# Antibody Fv designs against a bacterial HIT domain-containing protein

The target, a HIT domain-containing protein from bacteria: MENRDCFYCSKDQALESLMIEITKLNVSTLYLNKDQTHKGRCIIAFDRHVRELFQLKQEERYYFIEDISNVAKVLDQLFHPDKINFAIYGDLVSHLHIHVVPKVKDSPEWGEAFVNSPKSKKYLSQKNYDDLIHEIKIGLKQGGILNGLT

The starting Fv, numbered sequentially along each chain, its residues marked VH or VL throughout: VH: EVQLVESGGGVVQPGRSLRLSCAASGFTFSSYYMHWVRQAPGKGPEWVAVISAKFGITHSADSVKGRFTISRDNSFNTLYLQMNSLGPEDTAVYYCARQDESRRGAGSANLLAFWGQGTLVTVSS VL: QSVLTQPPSVSGAPGQRVTISCTGSSSNIGAGNGVHWYQQLPGRAPKLLIFDNNKRPSGVPDRFSGSKSGTSASLAITGLQTEDEAYYYCQSYDDDLKEVVFGGGTKVTVL

Predicted complex (target, then binder):
Amino acid sequence: MENRDCFYCSKDQALESLMIEITKLNVSTLYLNKDQTHKGRCIIAFDRHVRELFQLKQEERYYFIEDISNVAKVLDQLFHPDKINFAIYGDLVSHLHIHVVPKVKDSPEWGEAFVNSPKSKKYLSQKNYDDLIHEIKIGLKQGGILNGLT
Amino acid sequence: EVQLVESGGGVVQPGRSLRLSCAASGFTFSSYYMHWVRQAPGKGPEWVAVISAKFGITHSADSVKGRFTISRDNSFNTLYLQMNSLGPEDTAVYYCARQDESRRGAGSANLLAFWGQGTLVTVSS
Amino acid sequence: QSVLTQPPSVSGAPGQRVTISCTGSSSNIGAGNGVHWYQQLPGRAPKLLIFDNNKRPSGVPDRFSGSKSGTSASLAITGLQTEDEAYYYCQSYDDDLKEVVFGGGTKVTVL
Repeated sequence: MENRDCFYCSKDQALESLMIEITKLNVSTLYLNKDQTHKGRCIIAFDRHVRELFQLKQEERYYFIEDISNVAKVLDQLFHPDKINFAIYGDLVSHLHIHVVPKVKDSPEWGEAFVNSPKSKKYLSQKNYDDLIHEIKIGLKQGGILNGLT
Repeated sequence: EVQLVESGGGVVQPGRSLRLSCAASGFTFSSYYMHWVRQAPGKGPEWVAVISAKFGITHSADSVKGRFTISRDNSFNTLYLQMNSLGPEDTAVYYCARQDESRRGAGSANLLAFWGQGTLVTVSS
Repeated sequence: QSVLTQPPSVSGAPGQRVTISCTGSSSNIGAGNGVHWYQQLPGRAPKLLIFDNNKRPSGVPDRFSGSKSGTSASLAITGLQTEDEAYYYCQSYDDDLKEVVFGGGTKVTVL
């Protein structure tokens, strides 16, 4: 039984208020962050409820890193950022997840850690979310990550 | 059948601007990434820019960054290249190309399956 | 200078085999980015010949084949025919430049 108090496990309205599921990966699930202050910001959540990276079995760690790396390559080829930042937190939501954040040199946060919860958030229309998710899925399919994805 | 028809090429003096168009037909234009690729006389192709299908994300080669702008109008099935501050090094045949989806394997990205016939841009003093 | 290196020319008699090399680096072909090949006849636009290293689109004869090893790729033409006289270009993506990259081209001459 997974943790019912964890919104990654229950996939409830709390999760849906923050992010949109894009697709399943090898051992994780890819989400698009609704706040697109950092264009292309995604979240990868490990499928099984674990709290810490070191609690993964060797094979799980291998495929989790592969999932992260493959997504980052897709975001790099789609958004052409100057760098991608990665962050694992978990103070408030302990389920293992990683933020994948494309950054550009013209950003005020260049050279600093990105702001995890910006005061001024940038939301998109539903059509723009759908279009962005569609384009991310094209990249995943062409990278061989989602064989059979149409 | 897929058709891509470039237009807007010509002879211009250095420092001037041109706008190229690519009229697309025979496919759902709004579903495909589109590219500009140029080829100087006697040389291999040089990639210029890409624009994503619906969201309109763009990227350009360093050699043209800040001078050239790719854009599209999905309601008119047309791809554009605005070229500013032209120099002799920009002399080339300019092709529009449709990125195609490969259903197989890593590294299938940026597959330029269909090319137009090209339009010649000559920059001479 | 082209990011991918090809020989400027190769030649063969009808019926022979020719190969065309495409040499890249760890940031393009060696990064696992696919290699595509194009044929360009005089006065024409390039036409897709091989994609994703070794796959042929519909209508391309099986005497054209591609392969990839390490940071390099190769196009082979067996049973060379006079209509194969053309320029051939390889293409990949470079992760560091963040650009689509092409070879400088190889002219195939049929003797």

None of these binders has been made or tested, so all structures and binding effects are predictions.

## The heavy loops and the light-chain edge

Could changing VH Ala109 to Gln and VL Tyr93 to Ser give the binder a tighter hold on the target? No, the predicted hold is far looser. In the starting design, VH Ala109 only grazes the target's Gln77 and Gln142, while VL Tyr93 rests against Gln77. The variant has no reliable pose, so its contacts are unknown. Glutamine may need more room than the alanine site offers, and serine gives up a broad aromatic surface, but this trial cannot separate the two.

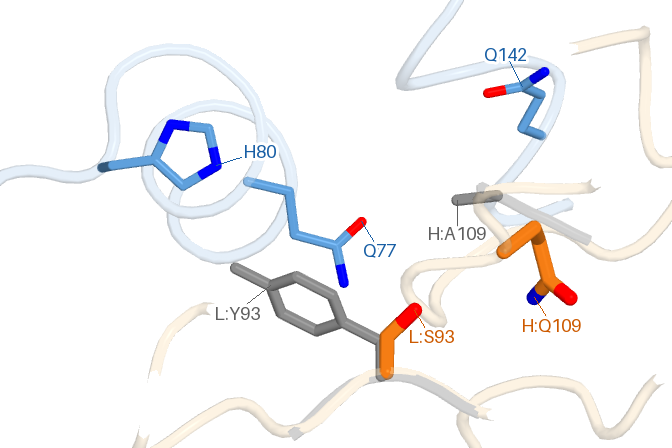
VH Ala109 to Gln and VL Tyr93 to Ser, laid onto the earlier pose near target Gln77, His80 and Gln142, with old side chains gray, new ones orange and target residues blue. Dashes in these pictures mark polar contacts in a single prediction; the text counts only contacts that most of the models share.

Does changing VH Phe55 to Gln, VH His59 to Ser and VH Arg103 to Trp reduce how well the binder holds on? Yes, the modelled hold is greatly reduced, and no dependable pose emerges. VH Phe55 lies against the target's Leu124, Asn128 and Leu132, with its backbone hydrogen bonded to Glu135, and VH His59 leans on His80. Replacing VH Arg103 removes a positive charge near the target's Lys141, which sounds helpful. Any such benefit may be outweighed by the loss of both packing rings or by the bulk of tryptophan.

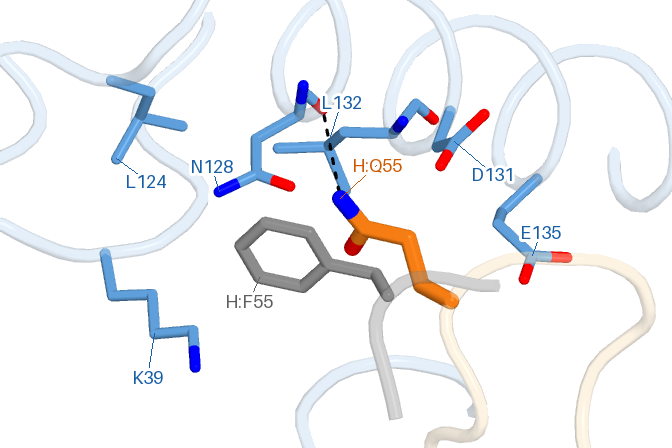
VH Phe55 to Gln, with target Leu124, Asn128, Asp131, Leu132 and Glu135.

Does changing VH Ala53 to Val and VH Ser108 to Thr do anything to binding? Yes, it is predicted to weaken it sharply. The backbone of VH Ala53 hydrogen bonds to the target's Glu135, and VH Ser108 just brushes Gln142. The variant cannot be placed with confidence. Both new side chains branch right beside the backbone, so either could crowd a close approach or alter its loop's shape.

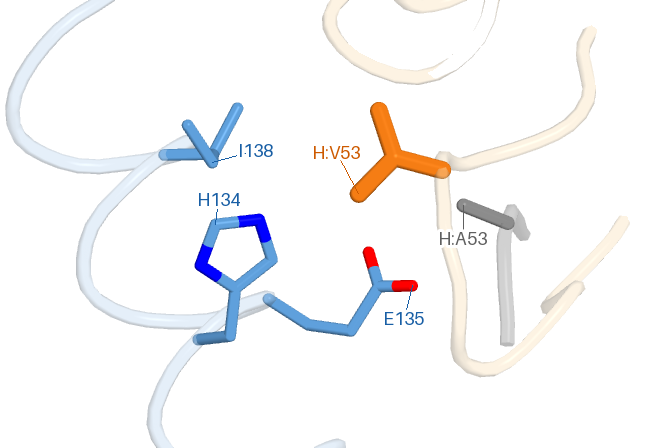
VH Ala53 to Val, with target His134, Glu135 and Ile138.

Could VL Asn33 to Lys tighten the hold? No, the computed hold is much looser, with no trustworthy pose. The asparagine hydrogen bonds to the target's Lys73. A lysine side chain cannot accept that bond and brings a positive charge up to another, which probably explains the loss. The starting design remains the working design.

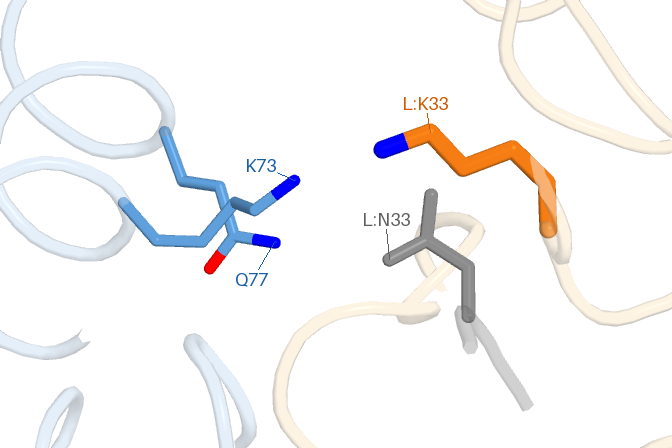
VL Asn33 to Lys, with target Lys73 and Gln77.

Does VH Ser108 to Gly loosen the binder's grip? No, the predicted grip becomes firmer. Serine barely reaches the target's Gln142, and glycine makes similarly light contact with Gln142 and Gly143. The larger differences lie elsewhere: VH Tyr33 and VH Gln99 now pack against Gln142, and VH Glu101 against Lys141, while VH Phe55 loses its packing on Leu124. Removing the side chain may let CDR-H3 settle better at the end of this target helix. The variant becomes the working design.

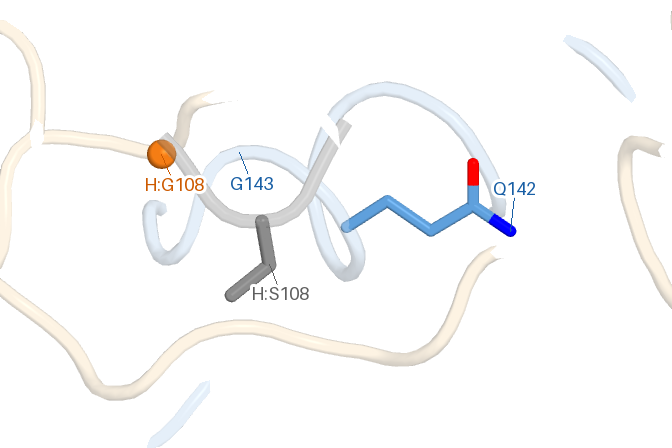
VH Ser108 to Gly, with target Gln142 and Gly143.

Does VL Tyr93 to Gln affect binding at all? Yes, it weakens predicted binding severely and leaves the pose unresolved. The tyrosine packs on the target's Gln77, and here it is the only residue changed. Glutamine keeps the ability to hydrogen bond but is flexible and has no ring, which suggests that polarity alone cannot replace tyrosine's fit.

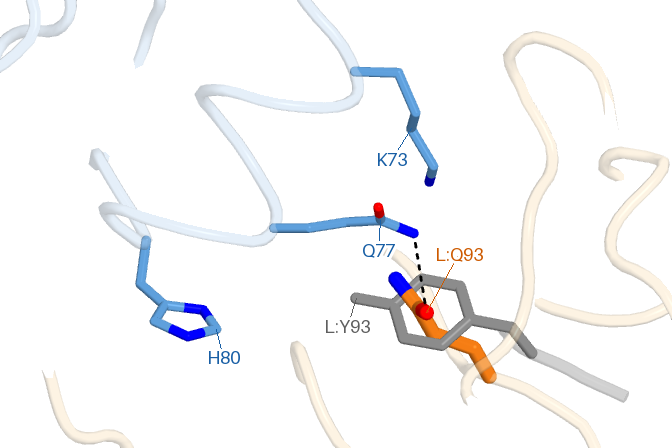
VL Tyr93 to Gln, with target Lys73, Gln77 and His80.

## Around the target's Glu135 and His80

Could changing VH Ser52 to Leu, VH Phe55 to His and VH Gly107 to Ser secure a tighter hold? No, the hold is expected to be far looser, and the model finds no convincing pose. VH Ser52 packs against the target's Glu135 and hydrogen bonds to it, a bond that leucine's side chain cannot make. VH Phe55 covers Asn128, Asp131, Leu132 and Glu135, where histidine would be smaller and more polar. VH Gly107 skims Lys73 and Gly143 and may have little room to grow. Any of the three changes could be responsible.

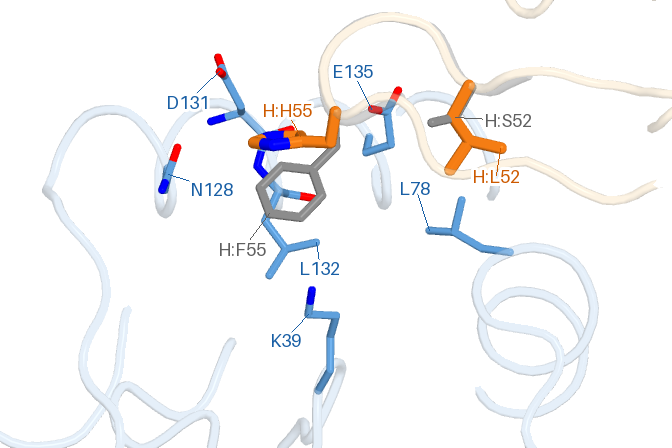
VH Phe55 to His and VH Ser52 to Leu, laid onto the earlier pose near target Leu78, Asn128, Leu132 and Glu135.

Does changing VH Ala53 to Asp, VH Glu101 to Thr and VH Arg104 to Val cost the binder any of its hold? Yes, a great deal of its predicted hold, along with any reliable pose. In the working design, VH Ala53 bonds through its backbone to the target's Glu135, VH Glu101 lies against Lys141, and VH Arg104 hydrogen bonds to Asn26. Aspartate would put a negative charge beside Glu135, threonine removes one near Lys141, and valine offers no side-chain hydrogen bond. Each is a plausible cost, and none is isolated.

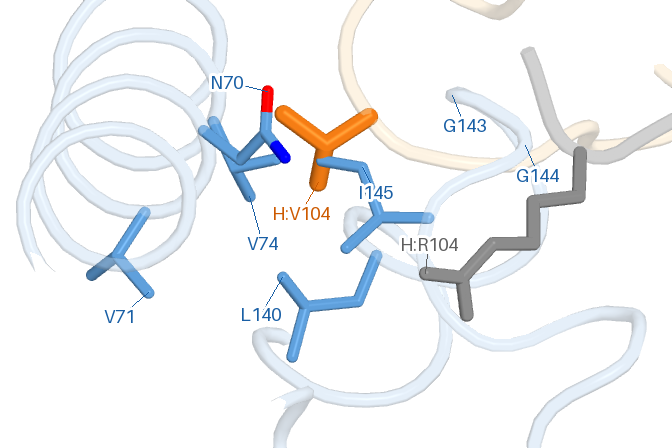
VH Arg104 to Val, laid onto the earlier pose near target Asn70, Val74, Leu140, Gly143 and Gly144.

Does VH Lys54 to Arg make any difference to binding? Not really, the prediction is about the same. Both side chains pack along the target's Asp131 and His134, and the backbone bond to Glu135 persists. Elsewhere, VH Glu101 gains a salt bridge with Lys141 and VH Tyr33 loses its packing on Gln142. Either long, positive side chain seems to suit this acidic stretch of helix. The working design keeps its lysine.

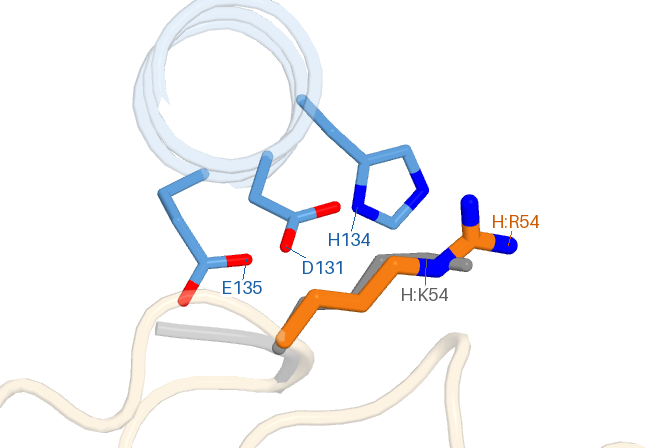
VH Lys54 to Arg, with target Asp131, His134 and Glu135.

Could VH His59 to Gln give a tighter hold? No, the modelled hold is far looser. Like the histidine, glutamine packs on the target's His80, and it adds a hydrogen bond to that residue. The backbone of VH Gly108 also gains a bond to Gln77. VH Tyr33 loses its packing on Gln142, but the previous trial loses that too at no evident cost. The contacts do not explain this drop, and they show that added hydrogen bonds need not mean a better design.

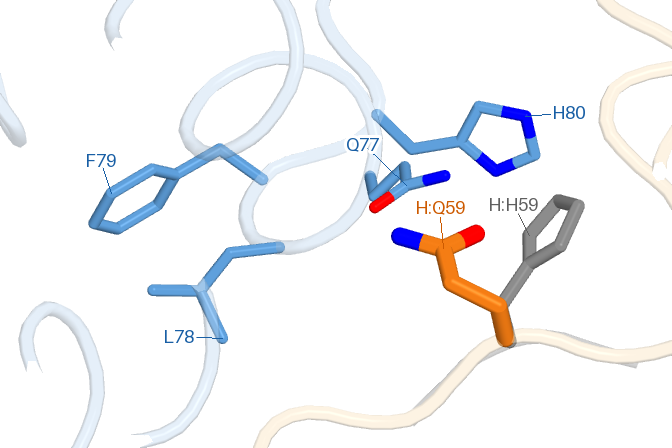
VH His59 to Gln, with target Gln77, Leu78, Phe79 and His80.

Does changing VH Lys54 to Arg, VH Gln99 to Ile and VH Asp100 to Asn reduce the hold? No, the predicted hold becomes firmer. The arginine keeps the lysine's contacts with the target's Asp131, His134 and Glu135. VH Gln99 packs on and hydrogen bonds to Gln142, whereas isoleucine only grazes Ile138. VH Asp100 brushes Gln142, and asparagine makes no lasting target contact.

The pose shifts, and VH His59 gains hydrogen bonds to His80 and the backbone of Leu78. Meanwhile VH Tyr33 stops packing on Gln142, VH Glu101 stops packing on Lys141, and VH Gly105 loses a backbone bond with Gly144. Since arginine alone is neutral, the gain probably involves one or both CDR-H3 changes, perhaps through how they seat the binder. All three changes pass into the working design.

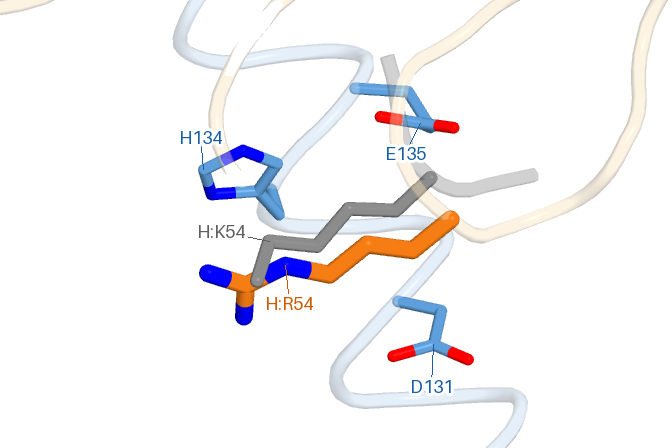
VH Lys54 to Arg, with target Asp131, His134 and Glu135.

## CDR-H2 and the surrounding positions

Does changing VH His59 to Tyr and VL Phe51 to Leu do anything to binding? Yes, predicted binding is much weaker. Tyrosine still packs on the target's His80 but lacks the histidine's hydrogen bonds to His80 and the Leu78 backbone. VL position 51, in the framework, has no steady target contact with either side chain. The pose moves, bringing VH Glu101 against Gln77 and letting VH Arg103 hydrogen bond to it. The larger ring may fit poorly, as histidine's particular shape could matter here, though an indirect effect of the framework change is also possible.

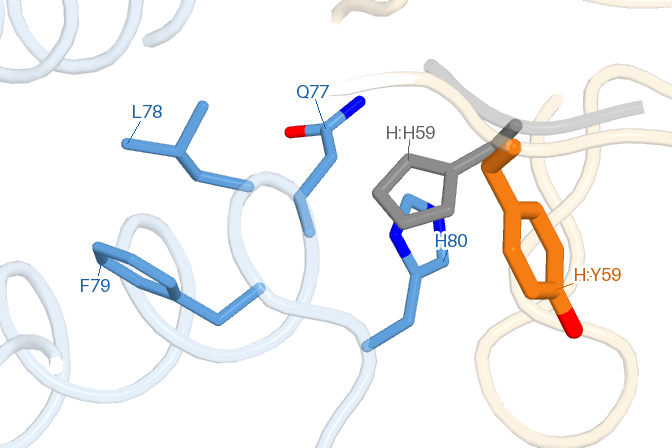
VH His59 to Tyr, with target Gln77, Leu78, Phe79 and His80.

Could changing VH Ser31 to Asp and VH Phe55 to Tyr tighten the hold? Yes, the computed hold is tighter. The aspartate retains the serine's backbone hydrogen bond to the target's His134. The tyrosine keeps the phenylalanine's packing on Asn128, Asp131, Leu132 and Glu135 and its backbone bond to Glu135, but not the Leu124 contact that the working design has regained.

The pose shifts again: VH Ser102 now packs on Lys141, and VH His59 gives up its hydrogen bonds to His80 and Leu78, so those bonds appear dispensable. A ring with a polar tip may suit this partly polar patch, but the contacts do not clearly account for the gain or assign it to either change. Both are carried forward.

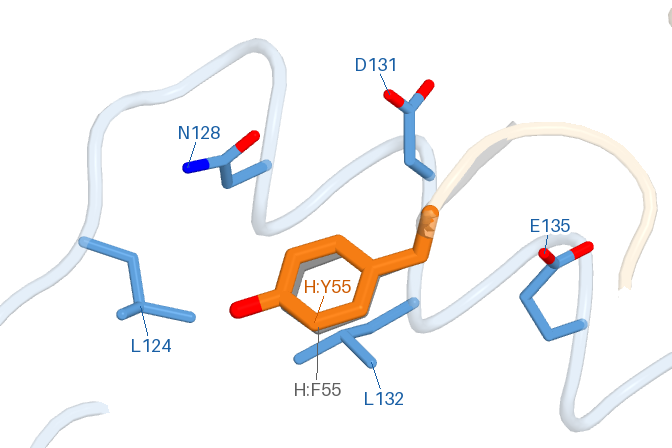
VH Phe55 to Tyr, with target Leu124, Asn128, Asp131, Leu132 and Glu135.

Does changing VH Ser30 to Met and VL Tyr93 to Phe loosen the hold? Yes, the predicted hold falls steeply, and the pose is uncertain. VH Ser30 barely meets the target's His134, while VL Tyr93 packs on Gln77. Phenylalanine keeps the ring, so the missing hydroxyl may matter, although the tyrosine shows no hydrogen bond to the target. The longer methionine could equally be the cause.

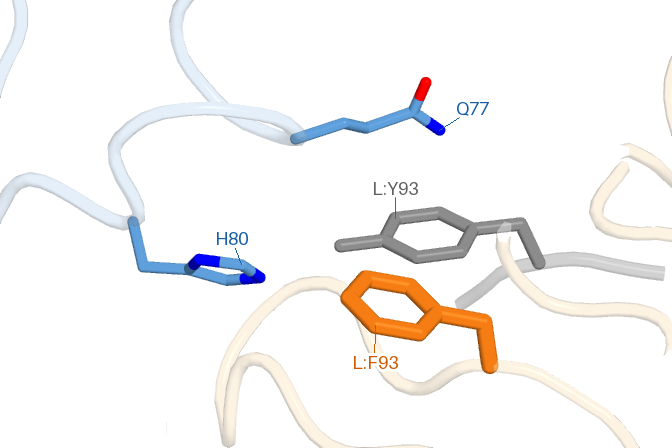
VL Tyr93 to Phe, with target Gln77 and His80.

## The whole interface

The best design carries VH Ser31 to Asp, Lys54 to Arg, Phe55 to Tyr, Gln99 to Ile, Asp100 to Asn and Ser108 to Gly, with VL unchanged. It is predicted to bind far better than the starting design, and its interface is modelled with confidence.

Its sequence is: VH: EVQLVESGGGVVQPGRSLRLSCAASGFTFSDYYMHWVRQAPGKGPEWVAVISARYGITHSADSVKGRFTISRDNSFNTLYLQMNSLGPEDTAVYYCARINESRRGAGGANLLAFWGQGTLVTVSS VL: QSVLTQPPSVSGAPGQRVTISCTGSSSNIGAGNGVHWYQQLPGRAPKLLIFDNNKRPSGVPDRFSGSKSGTSASLAITGLQTEDEAYYYCQSYDDDLKEVVFGGGTKVTVL

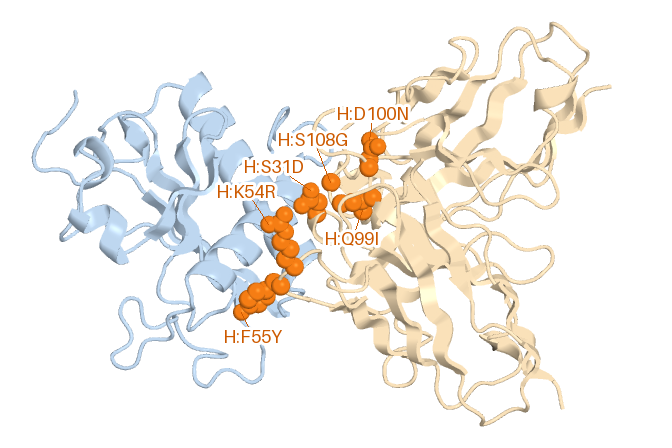
The whole final complex, with the target pale blue, the binder pale orange and side chains that differ from the start shown as orange spheres.

The predictions favor a binder built around the target's Glu135, which hydrogen bonds with VH Ser52 and the backbone of VH positions 53 to 55. They favor small residues at VH 52 and 53, lysine or arginine at VH 54 along Asp131 and His134, and phenylalanine or tyrosine at VH 55 over Asn128 and Leu132. Beside these, VH Tyr33 and VH Ile57 cover the target's hydrophobic Leu78, Phe79 and Ile138, and histidine is the preferred residue tried at VH 59, against His80.

In CDR-H3, the predictions favor glycine at VH 108, with VH Ser102 and VH Gly107 making backbone bonds to the target's Lys141. On the light chain, they favor keeping VL Tyr93 against Gln77 and preserving the polar pairings: VL Asn33 and VL Asp95 with Lys73, and VL Lys98 with Asp76.

The clearest changes to avoid, each predicted to be very costly on its own, are lysine at VL 33 and glutamine at VL 93 or VH 59. Larger side chains at VH 52, 53 and 107 to 109, and the loss of the large ring at VH 55, also look unfavorable, though that evidence comes only from combined changes.